Substitutions in a minibinder against an AsnC family regulator

The starting design is a 63-residue minibinder that lays its third strand alongside a strand of the target, an AsnC family transcriptional regulator from Loktanella. Its helix rests against a neighboring target helix. All structures and binding outcomes here are computational estimates, and none has been measured.

Target sequence: MLDSQDRAILRRMQADPALTAGELAELTGLSAAQVARRLDRMQRDGMIRGQSAVIDWAALGYPLRVSLRVTLDKTVPGAFDAFVVAARDVAEVLEIQTFLGRVDVRLSLVARDLAHYQAVYRDRILALPHIADIEALMDVASVKSETGLPL

Starting binder: DDEVEVSVEIEKGLDGEKVVIDLRLKKDGKRRSFLLRMSLEDYKRLKDEVAEFLAAQIEDFAR

The predicted pose of the binder on its target:
Amino acid sequence: MLDSQDRAILRRMQADPALTAGELAELTGLSAAQVARRLDRMQRDGMIRGQSAVIDWAALGYPLRVSLRVTLDKTVPGAFDAFVVAARDVAEVLEIQTFLGRVDVRLSLVARDLAHYQAVYRDRILALPHIADIEALMDVASVKSETGLPL
Amino acid sequence: DDEVEVSVEIEKGLDGEKVVIDLRLKKDGKRRSFLLRMSLEDYKRLKDEVAEFLAAQIEDFAR
Repeated sequence: MLDSQDRAILRRMQADPALTAGELAELTGLSAAQVARRLDRMQRDGMIRGQSAVIDWAALGYPLRVSLRVTLDKTVPGAFDAFVVAARDVAEVLEIQTFLGRVDVRLSLVARDLAHYQAVYRDRILALPHIADIEALMDVASVKSETGLPL
Repeated sequence: DDEVEVSVEIEKGLDGEKVVIDLRLKKDGKRRSFLLRMSLEDYKRLKDEVAEFLAAQIEDFAR
């Protein structure tokens, strides 16, 4: 599915994620419209999963980090789509990761404290459709660690 | 078939010791697990809140 022009765009973006479609067009010899269409397709196809800022959520008052692995009820058609649509509306969910060919979804959340997380969990997460199992990994940020990988 | 398992362990890390609390619940074929990590300093400060959180998870799952 990726052609040589798609790969050229990705190489430039990997080296400098701040490049605009116009800048990418200049560097690759494509029109800005061609770059925009190719980027949009690659995002829809999952080749580009997104961009993120590295935010120190603990410094902003959200030291509790939670990674949820949710296993969905495999007997319900459309469970994955319904779950993901609903999960996007939960403000504390910062990232939703999906796996091809599975019904497992990973949610990344932040919270102010355990009480805040419990309220979100009870009122928002458990209200999400078609949940079978939940595994939560919860980490209180009290150690100064670099939040990003060396890039 | 119903299970409630709680463990508390100390892990050594680069910035000191970490308390790791592992709660595992199973009822009627459904599973919930919670692994909570914090510094020993934070655990001493938060232990009542941690205890309340764990109790709430067990209570909510039993409903």

Residues numbered above 100 belong to the target, and the rest to the binder. Binder residues Arg31, Ser33, Leu35 and Arg37 make backbone hydrogen bonds along the target strand from Asp133 to Val140. Between them, Arg32 lies against Ile134, Phe34 against Tyr121, and Leu36 against Leu114 and Met138. From the binder's helix, Val50 and Phe53 reach the patch around Leu114, while Gln57 and Asp60 meet the polar Gln118 and Arg122.

The first variant combines R31K and Q57A. Arg31 forms a salt bridge with Asp133, and Gln57 hydrogen-bonds to Gln118. The pair is predicted to stabilize the complex and is carried forward. Lys31 keeps the backbone bonds and packs against Asp133 without the salt bridge, Ala57 makes no lasting contact, and Asp60 now packs against Arg122 instead of forming a salt bridge. The lost polar interactions appear dispensable, but the contacts do not explain the gain.

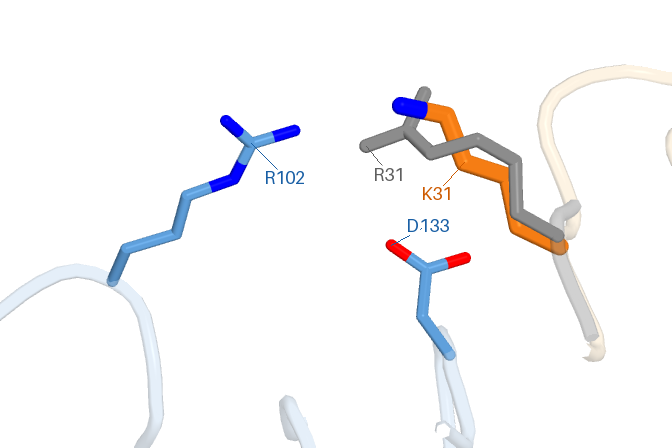
R31K near target Arg102 and Asp133, with the old side chain in gray, the new one in orange and target residues in blue. Throughout, dashed lines are the polar contacts of just the one model drawn; only those that persist from model to model count as bonds in the text.

Next come L35W and F53M. Leu35 rests on Leu137, and Phe53 sits among Leu114, Tyr117, Gln118 and Met138. This variant is expected to hurt binding. Trp35 preserves the leucine's contacts, but Met53 reaches only Tyr117 and Met138, and Val50 loses Leu114. A flexible methionine probably fills this site less well than a broad ring.

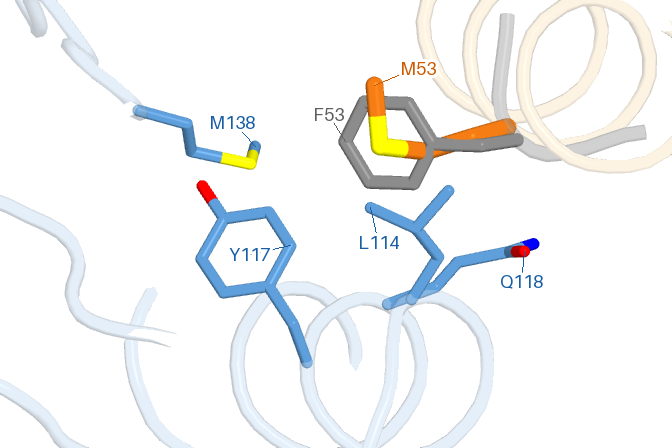
F53M with target Leu114, Tyr117, Gln118 and Met138.

K30I and F34E replace a lysine that grazes Ala132 and Asp133 and a phenylalanine that now packs against Tyr121 and Met138. The predicted destabilization is large, and no reliable bound arrangement emerges. A likely cause is the cost of putting a charged carboxylate against a hydrophobic surface.

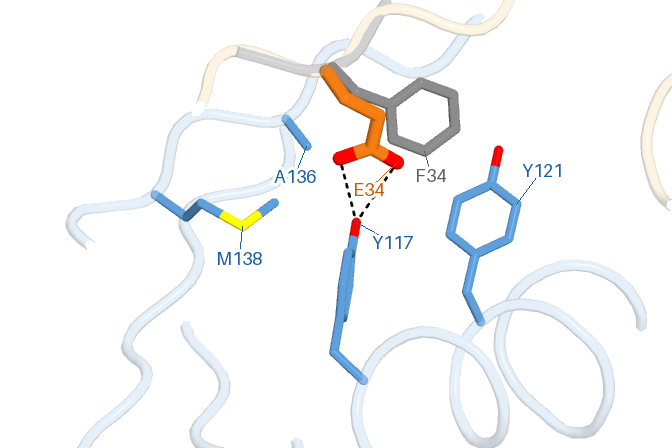
F34E with target Tyr117, Tyr121, Ala136 and Met138.

Another variant brings together R32E, R37Y, E49Q and R63E. Arg32 hydrogen-bonds to the Ala132 backbone and lies on Ile134, Arg37 pairs through its backbone with Met138 and Val140, Glu49 brushes Leu114, and Arg63 has no stable contact. Together they are expected to hurt badly, leaving the binder's placement uncertain. Glu32 could not donate the arginine's hydrogen bond and would bring negative charge near Asp133, though any of the substitutions may contribute.

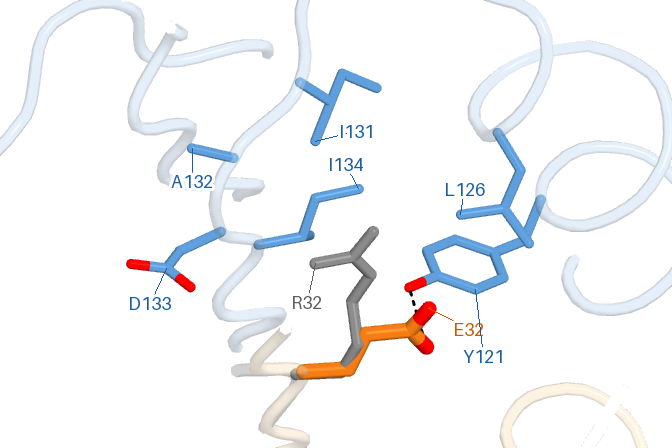
R32E with target Tyr121, Ala132, Asp133 and Ile134.

R37L and V50L alter the strand residue paired with Met138 and Val140 and the helix residue touching Leu114. The model predicts a less stable complex. Both leucines keep those contacts, but Phe34 loses Met138. The bulkier Leu50 may shift the packing, although the cause is unclear.

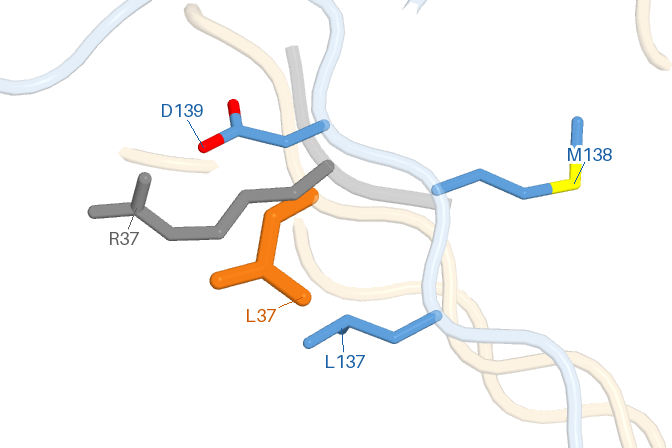
R37L with target Leu137, Met138 and Asp139.

With R32N and D42Q, the residues replaced are the arginine on Ala132 and Ile134 and a helix aspartate that only skims Val140. The complex is predicted to be strongly destabilized, and the binder cannot be placed with confidence. Asparagine may be too short to reproduce the arginine's hydrogen bond and packing.

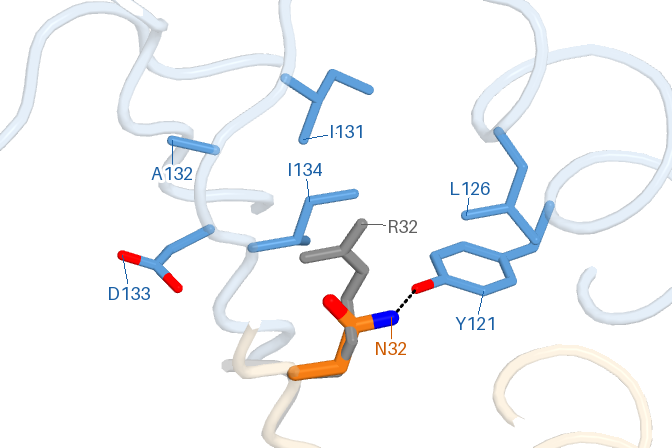
R32N with target Tyr121, Ala132, Asp133 and Ile134.

K31Y, R32L, F34N and L35F rewrite much of the binder strand, where Lys31 touches Asp133, Arg32 touches Ala132 and Ile134, Phe34 touches Tyr121 and Met138, and Leu35 touches Leu137. This set is expected to hurt severely and gives no dependable model of the complex. Losing both the ring at 34 and the hydrogen-bonding side chain at 32 is a plausible reason.

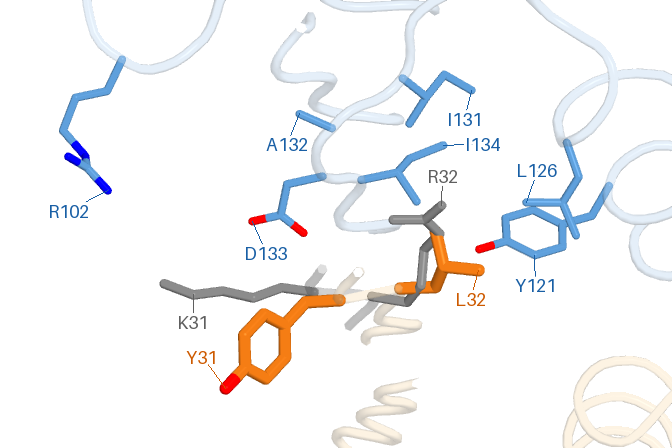
R32L and K31Y with target Arg102, Tyr121, Asp133 and Ile134.

K31R restores the original arginine beside Asp133, and S33L replaces a serine whose backbone pairs with Ile134 and Ala136. Predicted stability is essentially unchanged, so the best design so far stays. The salt bridge returns and Leu33 packs against Glu135, while Phe34 loses Met138. Either these effects cancel or these side chains matter little, as might suit positions that bind mainly through their backbone.

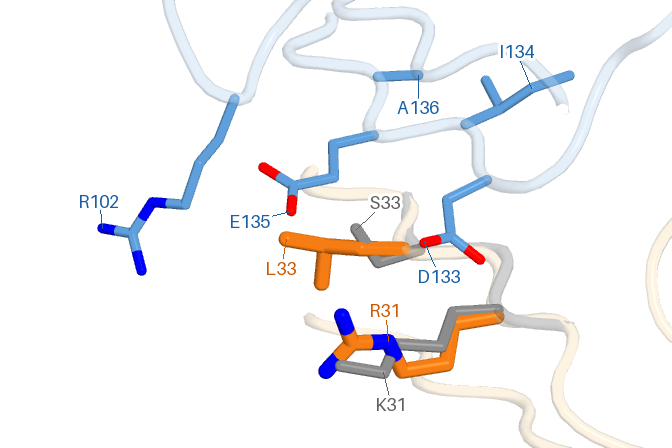
K31R and S33L with target Arg102, Asp133, Glu135 and Ala136.

D15N changes a loop residue with no regular target contact, and F53L changes the ring among Leu114, Tyr117, Gln118 and Met138. They are predicted to destabilize the complex. Leu53 retains only Tyr117, Val50 loses Leu114, and Asp60 loses its hydrogen bond to Gln118. As with methionine, a smaller side chain seems to leave the helix less well seated, despite new packing by Ser33 and Glu49.

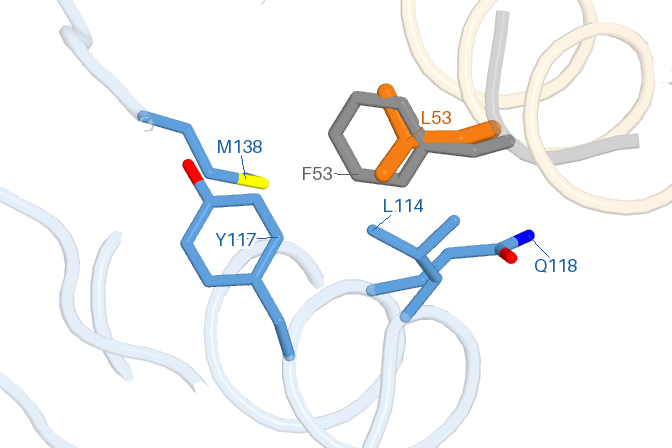
F53L with target Leu114, Tyr117, Gln118 and Met138.

L36S is paired with V50L, replacing residues that lie on Met138 and Leu114, respectively. A large loss of stability is predicted. Ser36 hydrogen-bonds to the Met138 backbone, but Arg37 loses its backbone bonds to Met138 and Val140, and Phe34 loses Tyr121. Since V50L appeared earlier with a milder loss, serine is the likelier cause, perhaps by removing hydrophobic bulk and competing with the strand pairing.

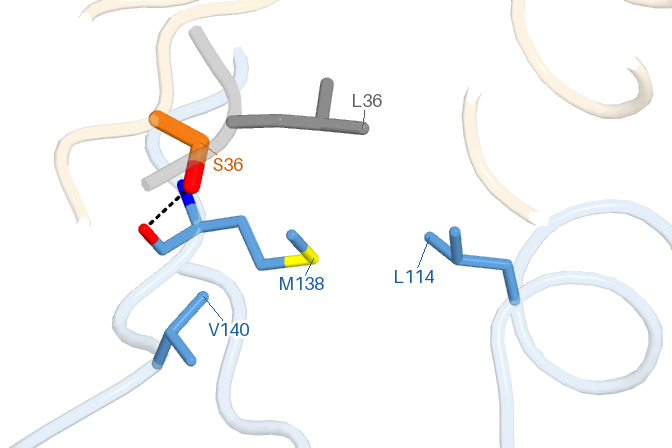
L36S with target Leu114, Met138 and Val140.

K30M, K31Q and R32L change the stretch facing Ala132 through Ile134, while A56K changes a helix alanine resting against Gln118. The combination is expected to hurt greatly, with no trustworthy binding arrangement. Leucine again removes the side-chain hydrogen bond at 32, and lysine may crowd Gln118, but their effects cannot be separated.

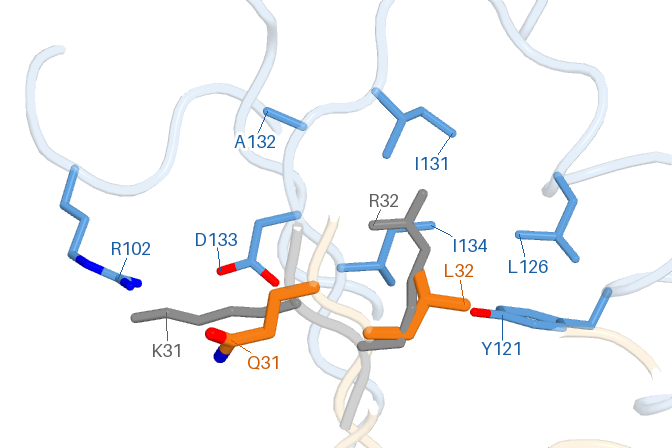
R32L and K31Q with target Arg102, Tyr121, Asp133 and Ile134.

D1S alters the binder's N terminus, which has no persistent target contact, and L35E alters the leucine on Leu137. These are expected to help, and the variant becomes the best design so far. Glu35 keeps the backbone bonds to Ala136 and Met138 and still packs against Leu137, while Ser1 adds no contact. Position 35 apparently accepts a charge, though nothing in the contacts accounts for the improvement.

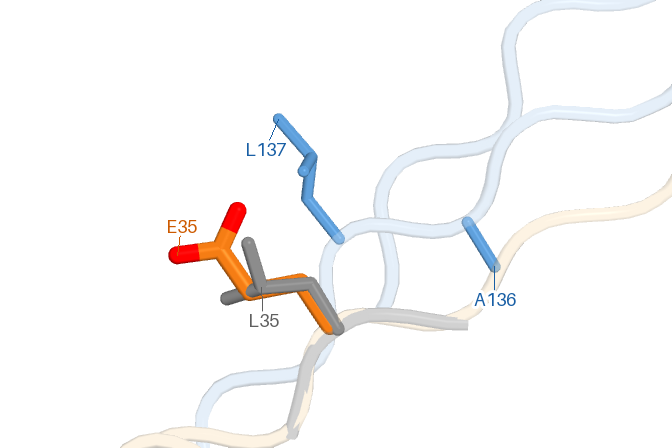
L35E with target Ala136 and Leu137.

In K30Y, E35Q, R37V and A56Q, the outgoing residues are Lys30 at the fringe near Ala132, Glu35 on Leu137, Arg37 paired with Met138 and Val140, and Ala56 against Gln118. The set is predicted to destabilize the complex. Tyr30 packs against Ala132 and the others keep their predecessors' contacts, so no structural reason stands out.

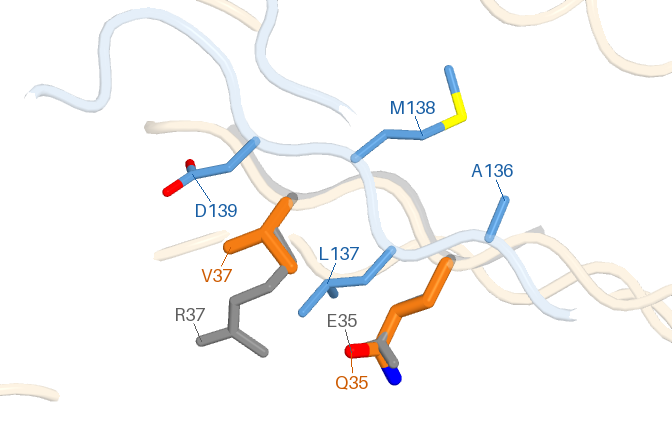
E35Q and R37V with target Ala136, Leu137, Met138 and Asp139.

K30W and R37K act at opposite ends of the paired strand, where Lys30 lightly touches Ile131 through Asp133 and Arg37 bonds to Met138 and Val140. The expected harm is substantial, and the binder's position becomes uncertain. Lysine preserves the charge at 37, so the bulky tryptophan is the more natural suspect.

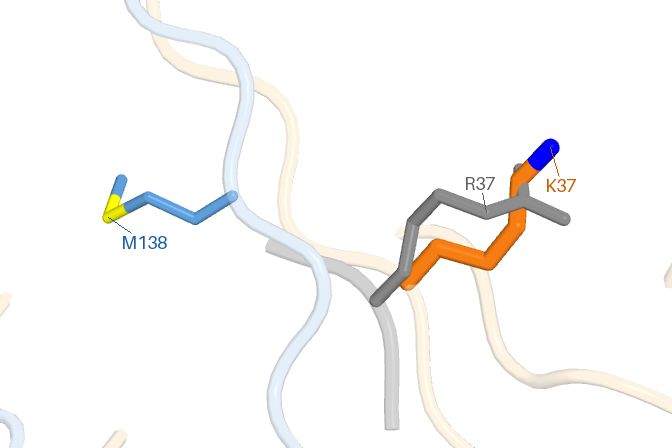
R37K with target Met138.

R37H accompanies F53V, changing that same strand arginine and the ring that spans Leu114, Tyr117, Gln118 and Met138. This pair is predicted to destabilize the complex severely, with no convincing placement. Valine is shorter than methionine or leucine and probably leaves more of the site empty, although His37 may share responsibility.

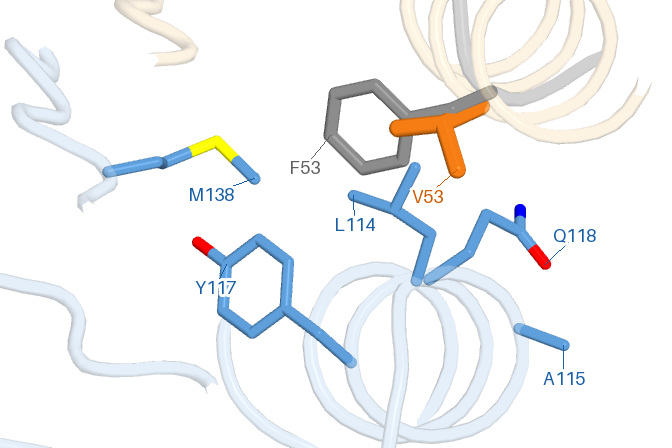
F53V laid onto the earlier design's pose, with target Leu114, Tyr117, Gln118 and Met138.

K30I, S33R and R37K change the lysine near Ala132, the serine paired with Ile134 and Ala136, and the arginine paired with Met138 and Val140. With them comes D42Q, at an aspartate that now hydrogen-bonds to Ser142. The variant is expected to hurt. Strand pairing survives and Arg33 packs against Glu135, while Gln42 bonds to the backbone of Val140 and Ala141 instead of Ser142, possibly a poorer trade. Ile30, Lys37 and Gln42 all fit a bound model here, which points toward their partners in the earlier, larger losses.

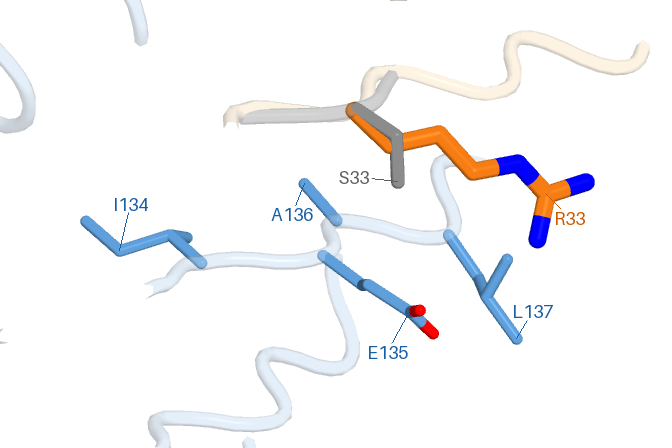
S33R with target Ile134, Glu135, Ala136 and Leu137.

R32V, F34Y, E35G and R45N replace Arg32 on Ala132 and Ile134, Phe34 on Tyr121 and Met138, Glu35 on Leu137, and a helix arginine that just reaches Ser142. Predicted stability falls sharply, and no bound structure can be trusted. Valine cannot hydrogen-bond through its side chain, tyrosine adds a hydroxyl to a hydrophobic contact, and glycine favors strands poorly, so several causes are possible.

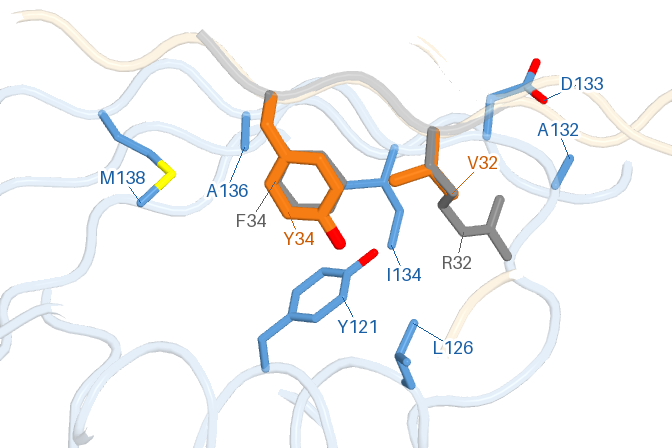
R32V and F34Y laid onto the earlier design's pose, with target Tyr121, Ile134, Ala136 and Met138.

L14P and D22I change loop and second-strand residues without steady target contacts. They come with R32H, at the arginine on Ala132 and Ile134, and A56G, at the alanine against Gln118. This variant is predicted to stabilize the complex and is kept. His32 gives up the Ala132 bond but hydrogen-bonds to Tyr121 and packs against Tyr121, Asp133 and Ile134. Gly56 hardly meets Gln118, while Phe34 gains Tyr117 and Asp60 gains Tyr121. A ring that both packs and hydrogen-bonds may suit this site, and glycine may let the helix settle closer, but no substitution is tested alone.

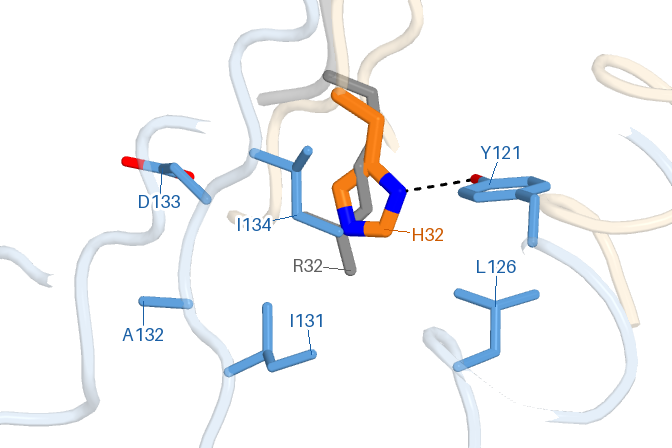
R32H with target Tyr121, Ala132, Asp133 and Ile134.

This is the best design overall, carrying D1S, L14P, D22I, R31K, R32H, L35E, A56G and Q57A. Its interface is modelled with confidence, and it is predicted to form a far more stable complex than the starting design.

Final binder: SDEVEVSVEIEKGPDGEKVVIILRLKKDGKKHSFELRMSLEDYKRLKDEVAEFLAGAIEDFAR

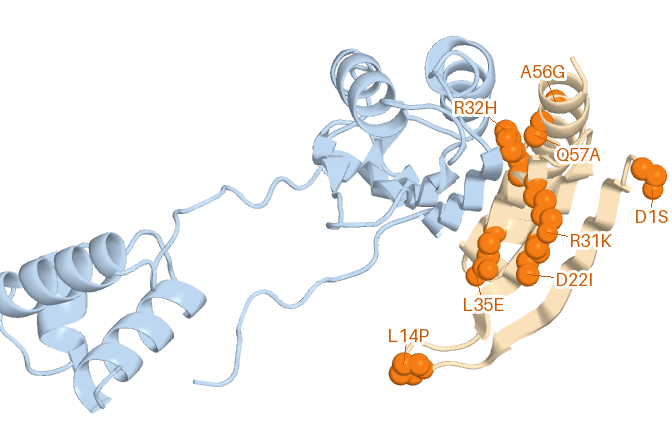
The whole final complex, with the target in pale blue, the binder in pale orange and side chains that differ from the start as orange spheres.

For this target, the predictions favor a binder strand whose positions 31, 33, 35 and 37 pair with the backbone from Asp133 to Val140. Side chains at 31, 33 and 35 have some freedom, and salt bridges to Asp133 or Arg122 appear optional. Arginine is the safest choice at 37, since every variant replacing it fares worse, though always with other substitutions present.

The hydrophobic surface of Leu114, Tyr117, Tyr121 and Met138 is best served in these models by phenylalanine at 34 and 53, leucine at 36 and valine at 50. Position 32 favors histidine or arginine, which can both pack and donate a hydrogen bond, and position 56 favors a small residue beside Gln118. The predictions argue against shrinking Phe53, putting polar residues at 34 or 36, placing acidic, short amide or aliphatic side chains at 32, and adding a bulky ring at 30.